The target is actin-related protein 2/3 complex subunit 5 from Trypanosoma.

Target sequence: MSRMAPLLDKVENIPFPNLTFPHIRNIASELVTMGASDADIERELTSLTSQQQDTLMKVLYCCLEHDSKSSSTYFRWHAKLYALVGPGSITRVLTEKKV

Starting minibinder sequence: SSLKEALKRVVENAETAEEAVESAEEAVEGDDEARQYIKALKETVENNGQPLEMVKPLLEFYIRRLSS

The predicted pose of the binder on its target:
Amino acid sequence: MSRMAPLLDKVENIPFPNLTFPHIRNIASELVTMGASDADIERELTSLTSQQQDTLMKVLYCCLEHDSKSSSTYFRWHAKLYALVGPGSITRVLTEKKV
Amino acid sequence: SSLKEALKRVVENAETAEEAVESAEEAVEGDDEARQYIKALKETVENNGQPLEMVKPLLEFYIRRLSS
């Protein structure tokens, strides 16, 4: 049961340059409050679709931009997600065009 | 700023993830916020063995943030 999946679906069509912290505040809260163990993070990430995983990648970059106090948490999620999706996901996020 | 330029040189010159985070750590020594970011990144590299391909975008992202 992924608590993040429906939240990710709501923002998947917002390109990274247009994404703001209000769009993803609830996802950021889940990332901070949920991820106590590596196993929990890995389980959550593997429950997501490939599209939801790419959406989470851009959300994580938005979180790092706007909430530096929680950077350690976001880096843990980013590292685990990177292991699943590879460097192509990063390239896709960072080359999205503003609309 | 001199911090921004120092970090750009780290991204341009580093050949491993470990080299990148160690060089970045030296570059940010005088800036508490930057030091905290690089420390968190270094811990991720040390704990997970992350490749340079992951580390460089995170440094480039921080460099961009210094411009704003």

Every structure and binding outcome here was computed, and none was measured.

## Candidate 1: positions 37 and 58

Tyr37Ala + Leu58Phe gave a poorer predicted binder than the starting design. Binder Tyr37, in helix 3, had rested against target Phe75, while Leu58, in helix 4, touched target Tyr61, Phe75 and His78. The candidate could not be placed reliably. Removing one ring and adding another may have spoiled the fit around Phe75.

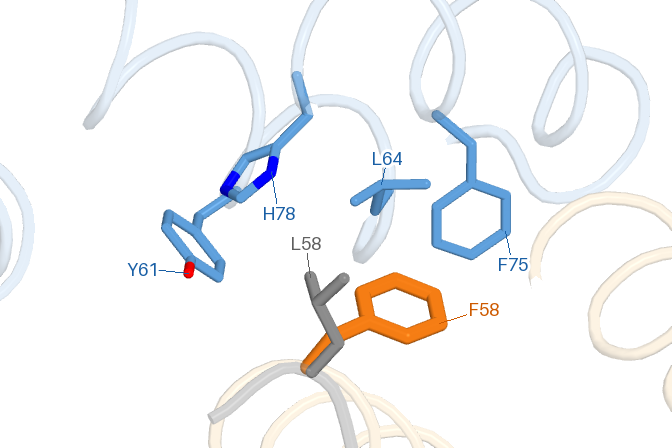
Leu58Phe near target Tyr61, Leu64, Phe75 and His78, with the old side chain gray, the new one orange and target residues blue. In every panel, a dashed line is a polar contact in that particular model; only those that persist from model to model count as bonds in the text.

## Candidate 2: positions 54 and 61

With Met54Val + Phe61Pro, computed binding went up sharply. Both sit in helix 4. Val54 kept target Tyr82 but gave up His78, and Pro61 kept target Tyr61, Leu64 and Glu65 but gave up Phe16. Elsewhere, binder Glu33 gained a hydrogen bond to target Ser68, and Tyr37 reached target Ser71. Proline usually strains a helix, but smaller side chains may have let the surfaces settle together. Both edits were carried forward.

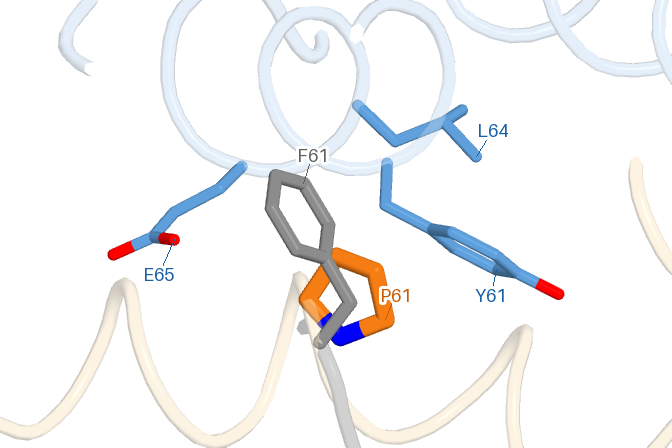
Phe61Pro beside target Tyr61, Leu64 and Glu65, with the old binder laid onto the new pose.

## Candidate 3: positions 50, 57, 58 and 65

Gln50Arg + Pro57Asn + Leu58Tyr + Arg65Lys ranked far worse than the best design so far. Binder Pro57 had met a nonpolar patch of target Tyr61, Ile90 and Leu94, and Leu58 had met Phe75 and His78. No dependable pose emerged. Polar asparagine and bulky tyrosine plausibly suited these surfaces poorly, though neither was tested alone.

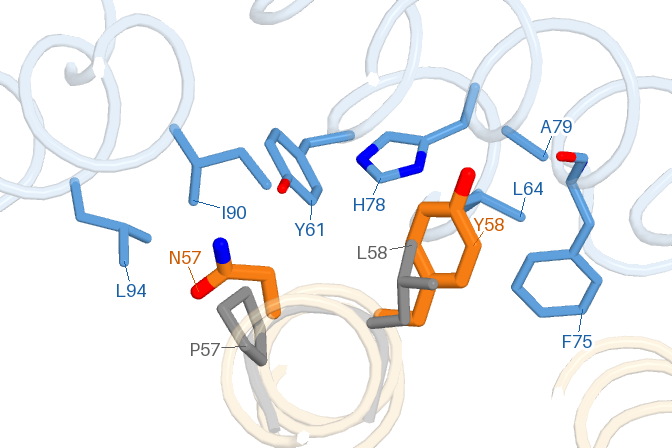
Leu58Tyr and Pro57Asn overlaid on the earlier pose, near target Tyr61, Phe75, His78, Ile90 and Leu94.

## Candidate 4: positions 41, 61 and 65

The modelled interaction became much weaker with Leu41Tyr + Pro61Ala + Arg65Tyr. Binder Tyr41 still touched target Phe75, but Ala61 lost target Tyr61 and only grazed Leu64 and Glu65. Binder Tyr65 traded arginine's hydrogen bond to the backbone of target Glu65 for one to target Ser68. Alanine may have been too small to replace the proline ring.

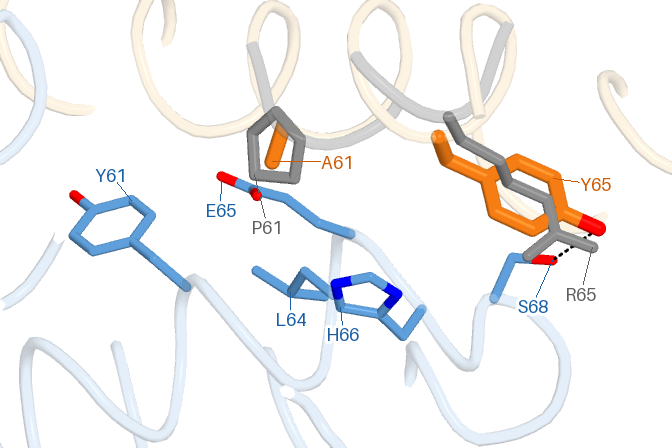
Arg65Tyr and Pro61Ala near target Tyr61, Leu64, Glu65 and Ser68.

## Candidate 5: positions 50, 56 and 67

Gln50Leu + Lys56Arg + Ser67Ala produced a better predicted binder. In the loop before helix 4, Gln50 had only brushed target His78 and Ala79, whereas Leu50 lay against target Tyr82. Binder Asn48 also gained target Ala79, and Val54 gained Ile90. Positions 56 and 67 made no lasting contact before or after, so leucine covering an aromatic ring is the likeliest explanation. All three edits were kept.

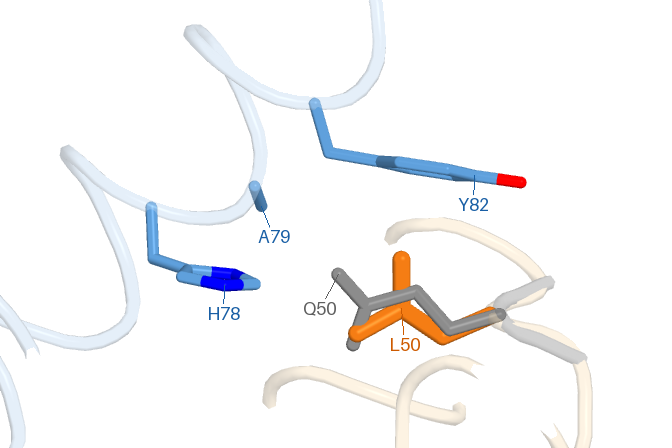
Gln50Leu beside target His78, Ala79 and Tyr82.

## Candidate 6: positions 16, 21 and 28

Thr16Ser + Val21Leu + Val28Ala left computed binding essentially unchanged. These binder positions, one in a loop and two in helix 2, stayed clear of the target throughout, which probably explains why they mattered little. The edits were not kept.

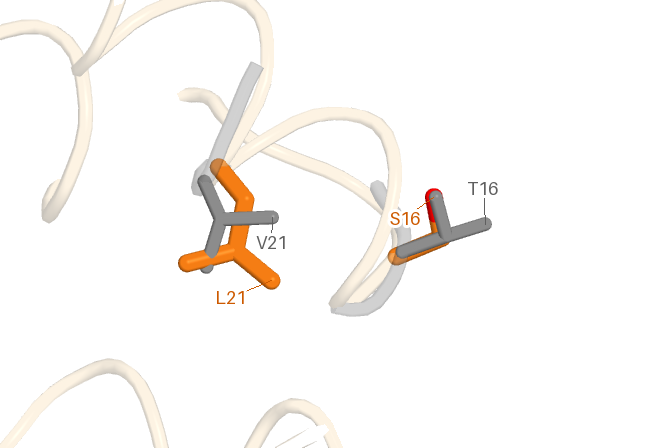
Thr16Ser and Val21Leu, with no target residue close enough to draw.

## Candidate 7: positions 41, 57, 58 and 64

Leu41Tyr + Pro57Leu + Leu58Gly + Arg64Glu was predicted to destabilize the complex severely. The binding arrangement became uncertain. Glycine removed the binder side chain that had touched target Phe75 and His78, and binder Arg64 had formed a salt bridge with target Glu65. Glutamate there might repel that partner, even while relieving arginine's proximity to the positive target Lys97.

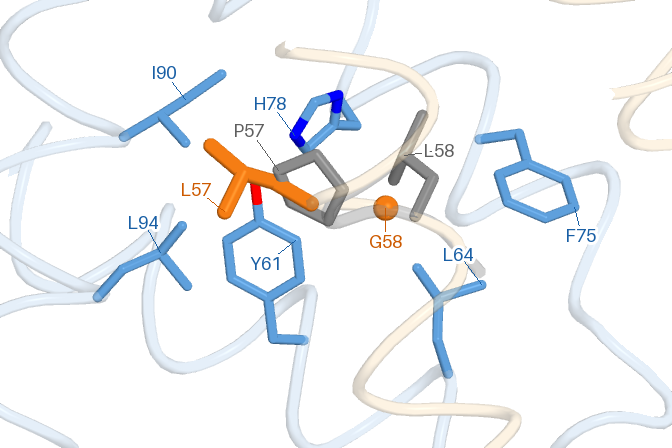
Pro57Leu and Leu58Gly overlaid on the earlier pose, near target Tyr61, Phe75, His78, Ile90 and Leu94.

## Candidate 8: positions 40 and 41

Computed binding fell steeply with Ala40Val + Leu41Gln. Both original helix 3 residues had touched target Phe75, and Ala40 also met Ser72. The binder adopted a different pose, with Val40 against target His78 and Tyr82 and Gln41 hydrogen-bonded to target Tyr61. Added bulk or polarity beside Phe75 may have displaced the helix.

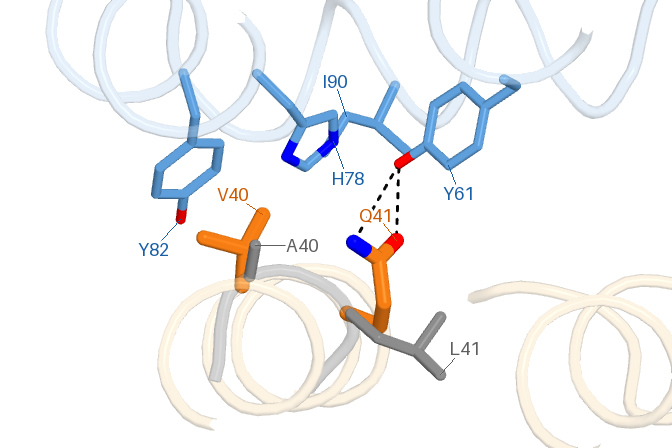
Ala40Val and Leu41Gln near target Tyr61, His78, Tyr82 and Ile90, with the old binder laid onto the new pose.

## Candidate 9: positions 37, 53, 58 and 61

Tyr37Lys + Glu53Trp + Leu58Thr + Pro61Gln made a much poorer predicted binder. Binder Glu53 had no regular partner, but Tyr37, Leu58 and Pro61 had together covered target Leu64, Phe75 and their neighbours. The prediction found no convincing placement, perhaps because charged or polar groups now faced this largely hydrophobic surface.

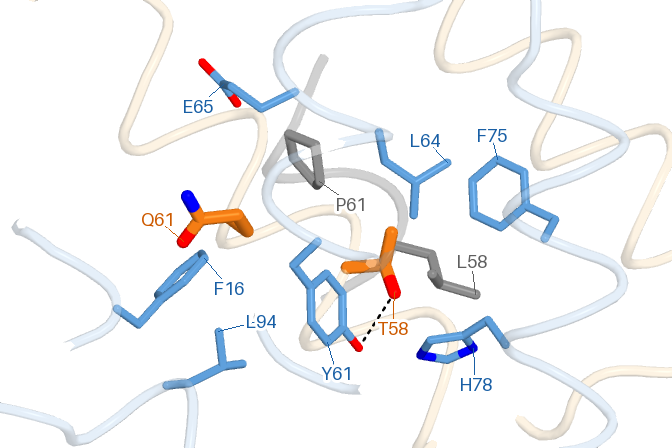
Leu58Thr and Pro61Gln near target Tyr61, Leu64, Glu65, Phe75 and His78.

## Candidate 10: positions 37, 54, 58 and 65

Tyr37Trp + Val54Tyr + Leu58Ile + Arg65Ala ranked far lower. Larger rings replaced binder Tyr37, which had touched target Leu64, Ser71 and Phe75, and Val54, which had touched Tyr82 and Ile90. Alanine also removed the side chain that hydrogen-bonded to target Glu65. Without a trustworthy pose, crowding is only a guess, but staying hydrophobic was apparently not enough.

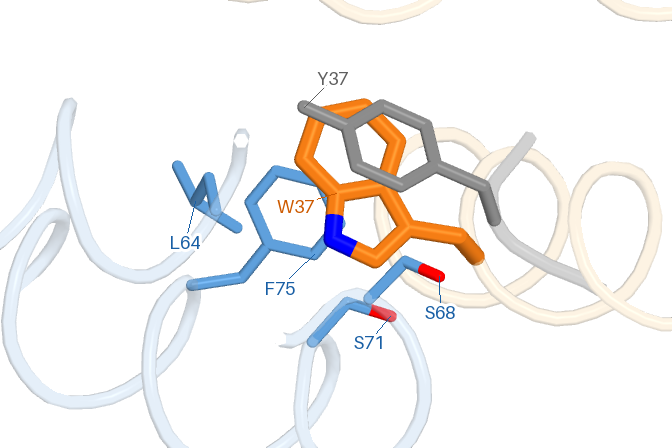
Tyr37Trp overlaid on the earlier pose, near target Leu64, Ser68, Ser71 and Phe75.

## Candidate 11: positions 37 and 64

Tyr37Met + Arg64Tyr greatly weakened the modelled interaction. Binder Met37 retained target Phe75 but lost Leu64 and Ser71. Binder Tyr64 scarcely reached target Glu65, and the salt bridge was gone. A flexible chain covers less than a broad ring, and neutral tyrosine cannot form an ion pair, so either loss could have contributed.

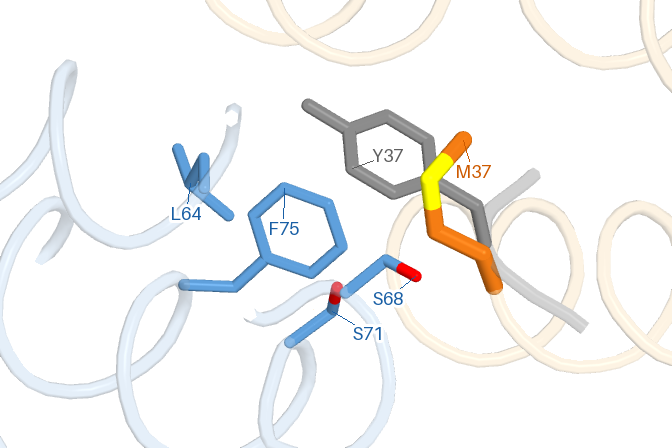
Tyr37Met beside target Leu64, Ser68, Ser71 and Phe75.

## Candidate 12: positions 33, 40 and 50

For Glu33Gln + Ala40Gly + Leu50Lys, computed binding dropped a long way. Binder Glu33 had hydrogen-bonded to target Ser68, Ala40 had fitted against Ser72 and Phe75, and Leu50 had covered Tyr82. Where the candidate would sit was unclear. Glycine removes a methyl group and tends to loosen helices, while lysine brings charge to a nonpolar contact, and both may have hurt.

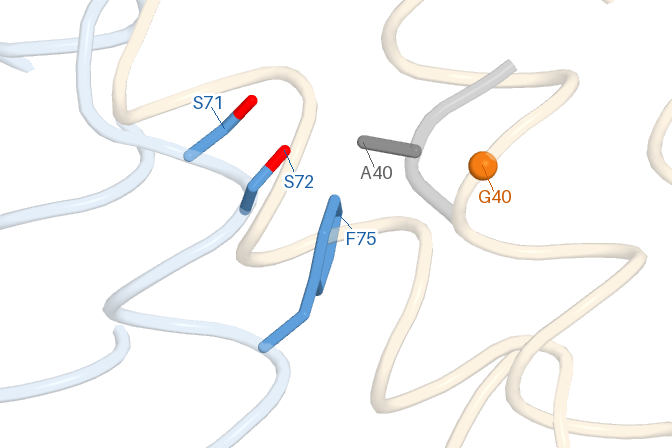
Ala40Gly overlaid on the earlier pose, near target Ser71, Ser72 and Phe75.

## Candidate 13: positions 16, 18, 65 and 68

Thr16Ser + Glu18Lys + Arg65Lys + Ser68Gln was predicted to stabilize the complex. Binder Lys65 hydrogen-bonded to target Ser68, replacing arginine's bond to the target Glu65 backbone. At the binder's end, the longer Gln68 hydrogen-bonded to target Glu65, where serine had no consistent partner. Binder Leu58 and Pro61 regained target Tyr61 and Arg64 reached Phe16, although Glu33 lost its hydrogen bond. Positions 16 and 18 remained out of contact, so the rearranged polar end probably mattered more. All four edits were carried forward.

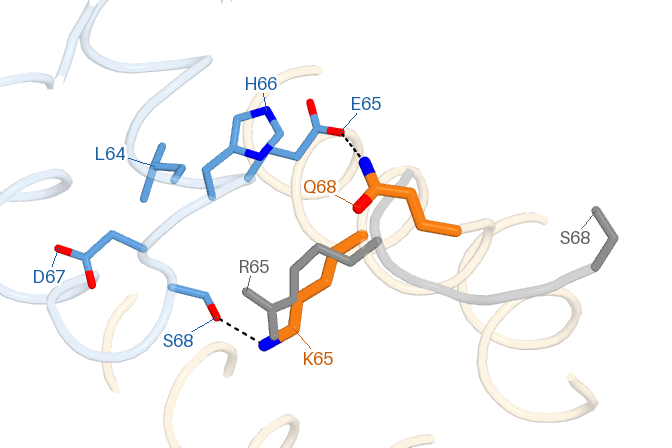
Arg65Lys and Ser68Gln near target Glu65, His66, Asp67 and Ser68.

## Candidate 14: positions 41 and 51

Leu41Met + Pro51Glu ranked much worse than the best design so far. The pose changed, with binder Met41 touching target Tyr61 instead of Phe75. In the loop, Pro51 had leaned on target Tyr82, but Glu51 found no stable partner. Replacing a rigid nonpolar ring with a flexible charged chain may have helped dislodge the binder.

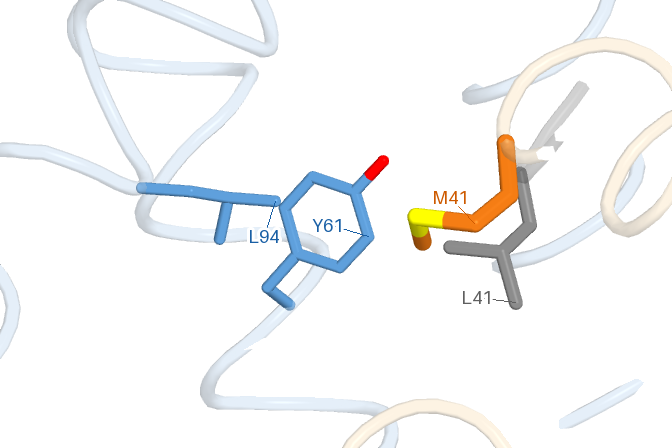
Leu41Met near target Tyr61 and Leu94, with the old binder laid onto the new pose.

## Candidate 15: positions 58 and 65

Leu58Ile + Lys65Arg sent computed binding far down. Binder Leu58 had touched target Tyr61, Phe75 and His78, and Lys65 had hydrogen-bonded to target Ser68. No reliable complex was modelled. Earlier well-placed designs carried Arg65, so suspicion falls on isoleucine, whose branch near the backbone may fit this site poorly.

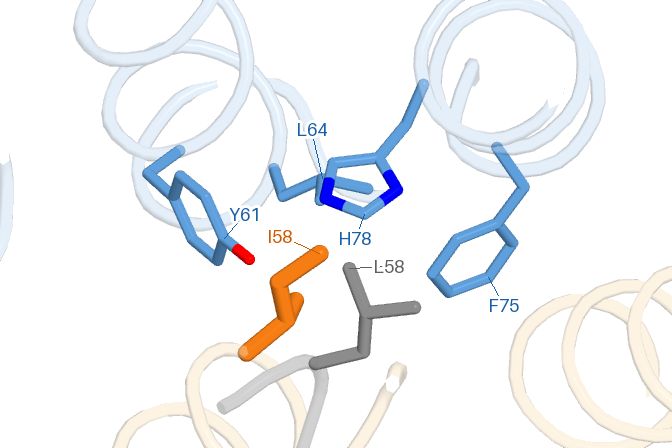
Leu58Ile overlaid on the earlier pose, near target Tyr61, Leu64, Phe75 and His78.

## Candidate 16: positions 58 and 62

A far poorer predicted binder came from Leu58Phe + Tyr62Phe. Binder Tyr62, which had touched target Ser68, lost only its hydroxyl, while position 58 gained a ring amid the target's Tyr61, Phe75 and His78. The pose was again unresolved, as with every replacement of Leu58, suggesting that this site requires a particular shape.

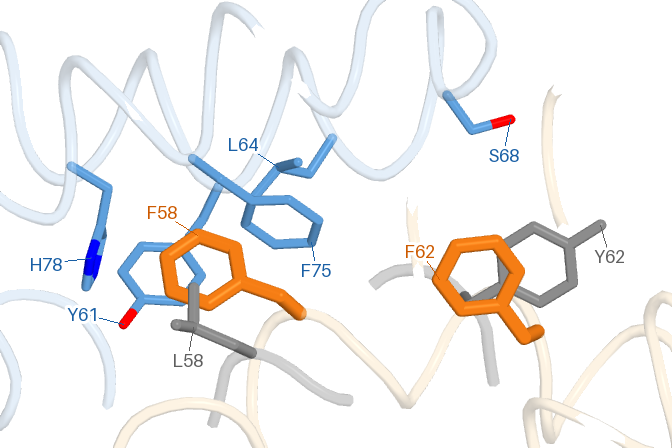
Leu58Phe and Tyr62Phe overlaid on the earlier pose, near target Tyr61, Ser68, Phe75 and His78.

## Candidate 17: positions 36, 37, 41 and 64

The modelled interaction was much weaker after Gln36Ala + Tyr37Phe + Leu41Ile + Arg64Met. In an altered pose, binder Phe37 kept target Leu64 and Phe75 but exchanged Ser68 and Ser71 for Tyr61 and His78. Binder Ala36, Ile41 and Met64 held no lasting contacts. Tyrosine's hydroxyl may suit the serine-lined edge, though the lost salt bridge to target Glu65 and Leu41's lost contact with Phe75 could matter as much.

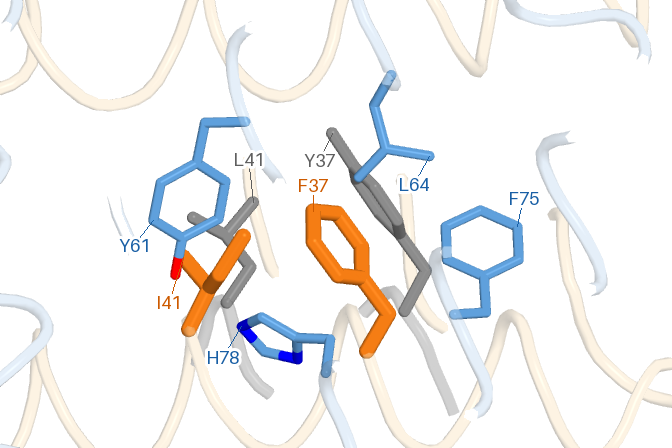
Tyr37Phe and Leu41Ile near target Tyr61, Leu64, Phe75 and His78, with the old binder laid onto the new pose.

## Candidate 18: positions 37, 40, 41 and 50

Tyr37Ile + Ala40Lys + Leu41Tyr + Leu50Tyr was predicted to destabilize the complex strongly. Binder Tyr37, Ala40 and Leu41 had all touched target Phe75, and Leu50 had met Tyr82. No credible pose remained. A long charged lysine in alanine's small space is one plausible cause among four simultaneous edits.

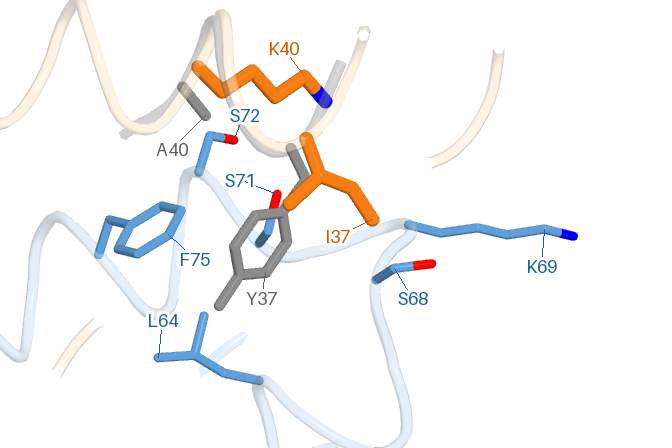
Tyr37Ile and Ala40Lys near target Leu64, Ser68, Ser71, Ser72 and Phe75.

## The resulting design

Candidate 13 was the best overall and ranked far better than the start, with a confidently predicted interface. It combined the edits of candidates 2, 5 and 13.

Final sequence: SSLKEALKRVVENAESAKEAVESAEEAVEGDDEARQYIKALKETVENNGLPLEVVRPLLEPYIRKLAQ

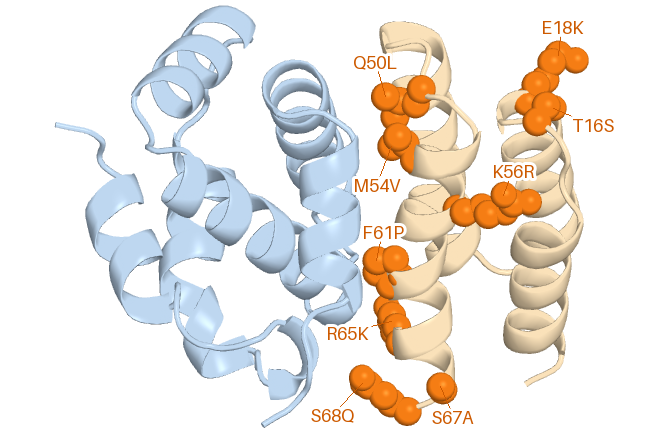
The whole final complex, with the target pale blue, the binder pale orange and side chains that differ from the start as orange spheres.

## What this target wants from a binder

The predictions favor a closely fitted, mostly nonpolar face on binder helices 3 and 4. Around target Phe75, they favor aromatic Tyr37, small Ala40 and leucines at 41 and 58. Binder Leu50, Pro51 and Val54 cover target Tyr82, while compact Pro57 and Pro61 meet the surface formed by target Tyr61, Leu64, Ile90 and Leu94. At the polar edge, they favor a positive Arg64 paired with target Glu65, and hydrogen bonds from binder Lys65 and Gln68 to target Ser68 and Glu65, respectively.

Because edits came in groups, individual preferences remain inferences. The predictions argue against reshaping binder Leu58, changing the side chains around target Phe75, putting charge on the nonpolar face, or removing the positive charge at binder position 64.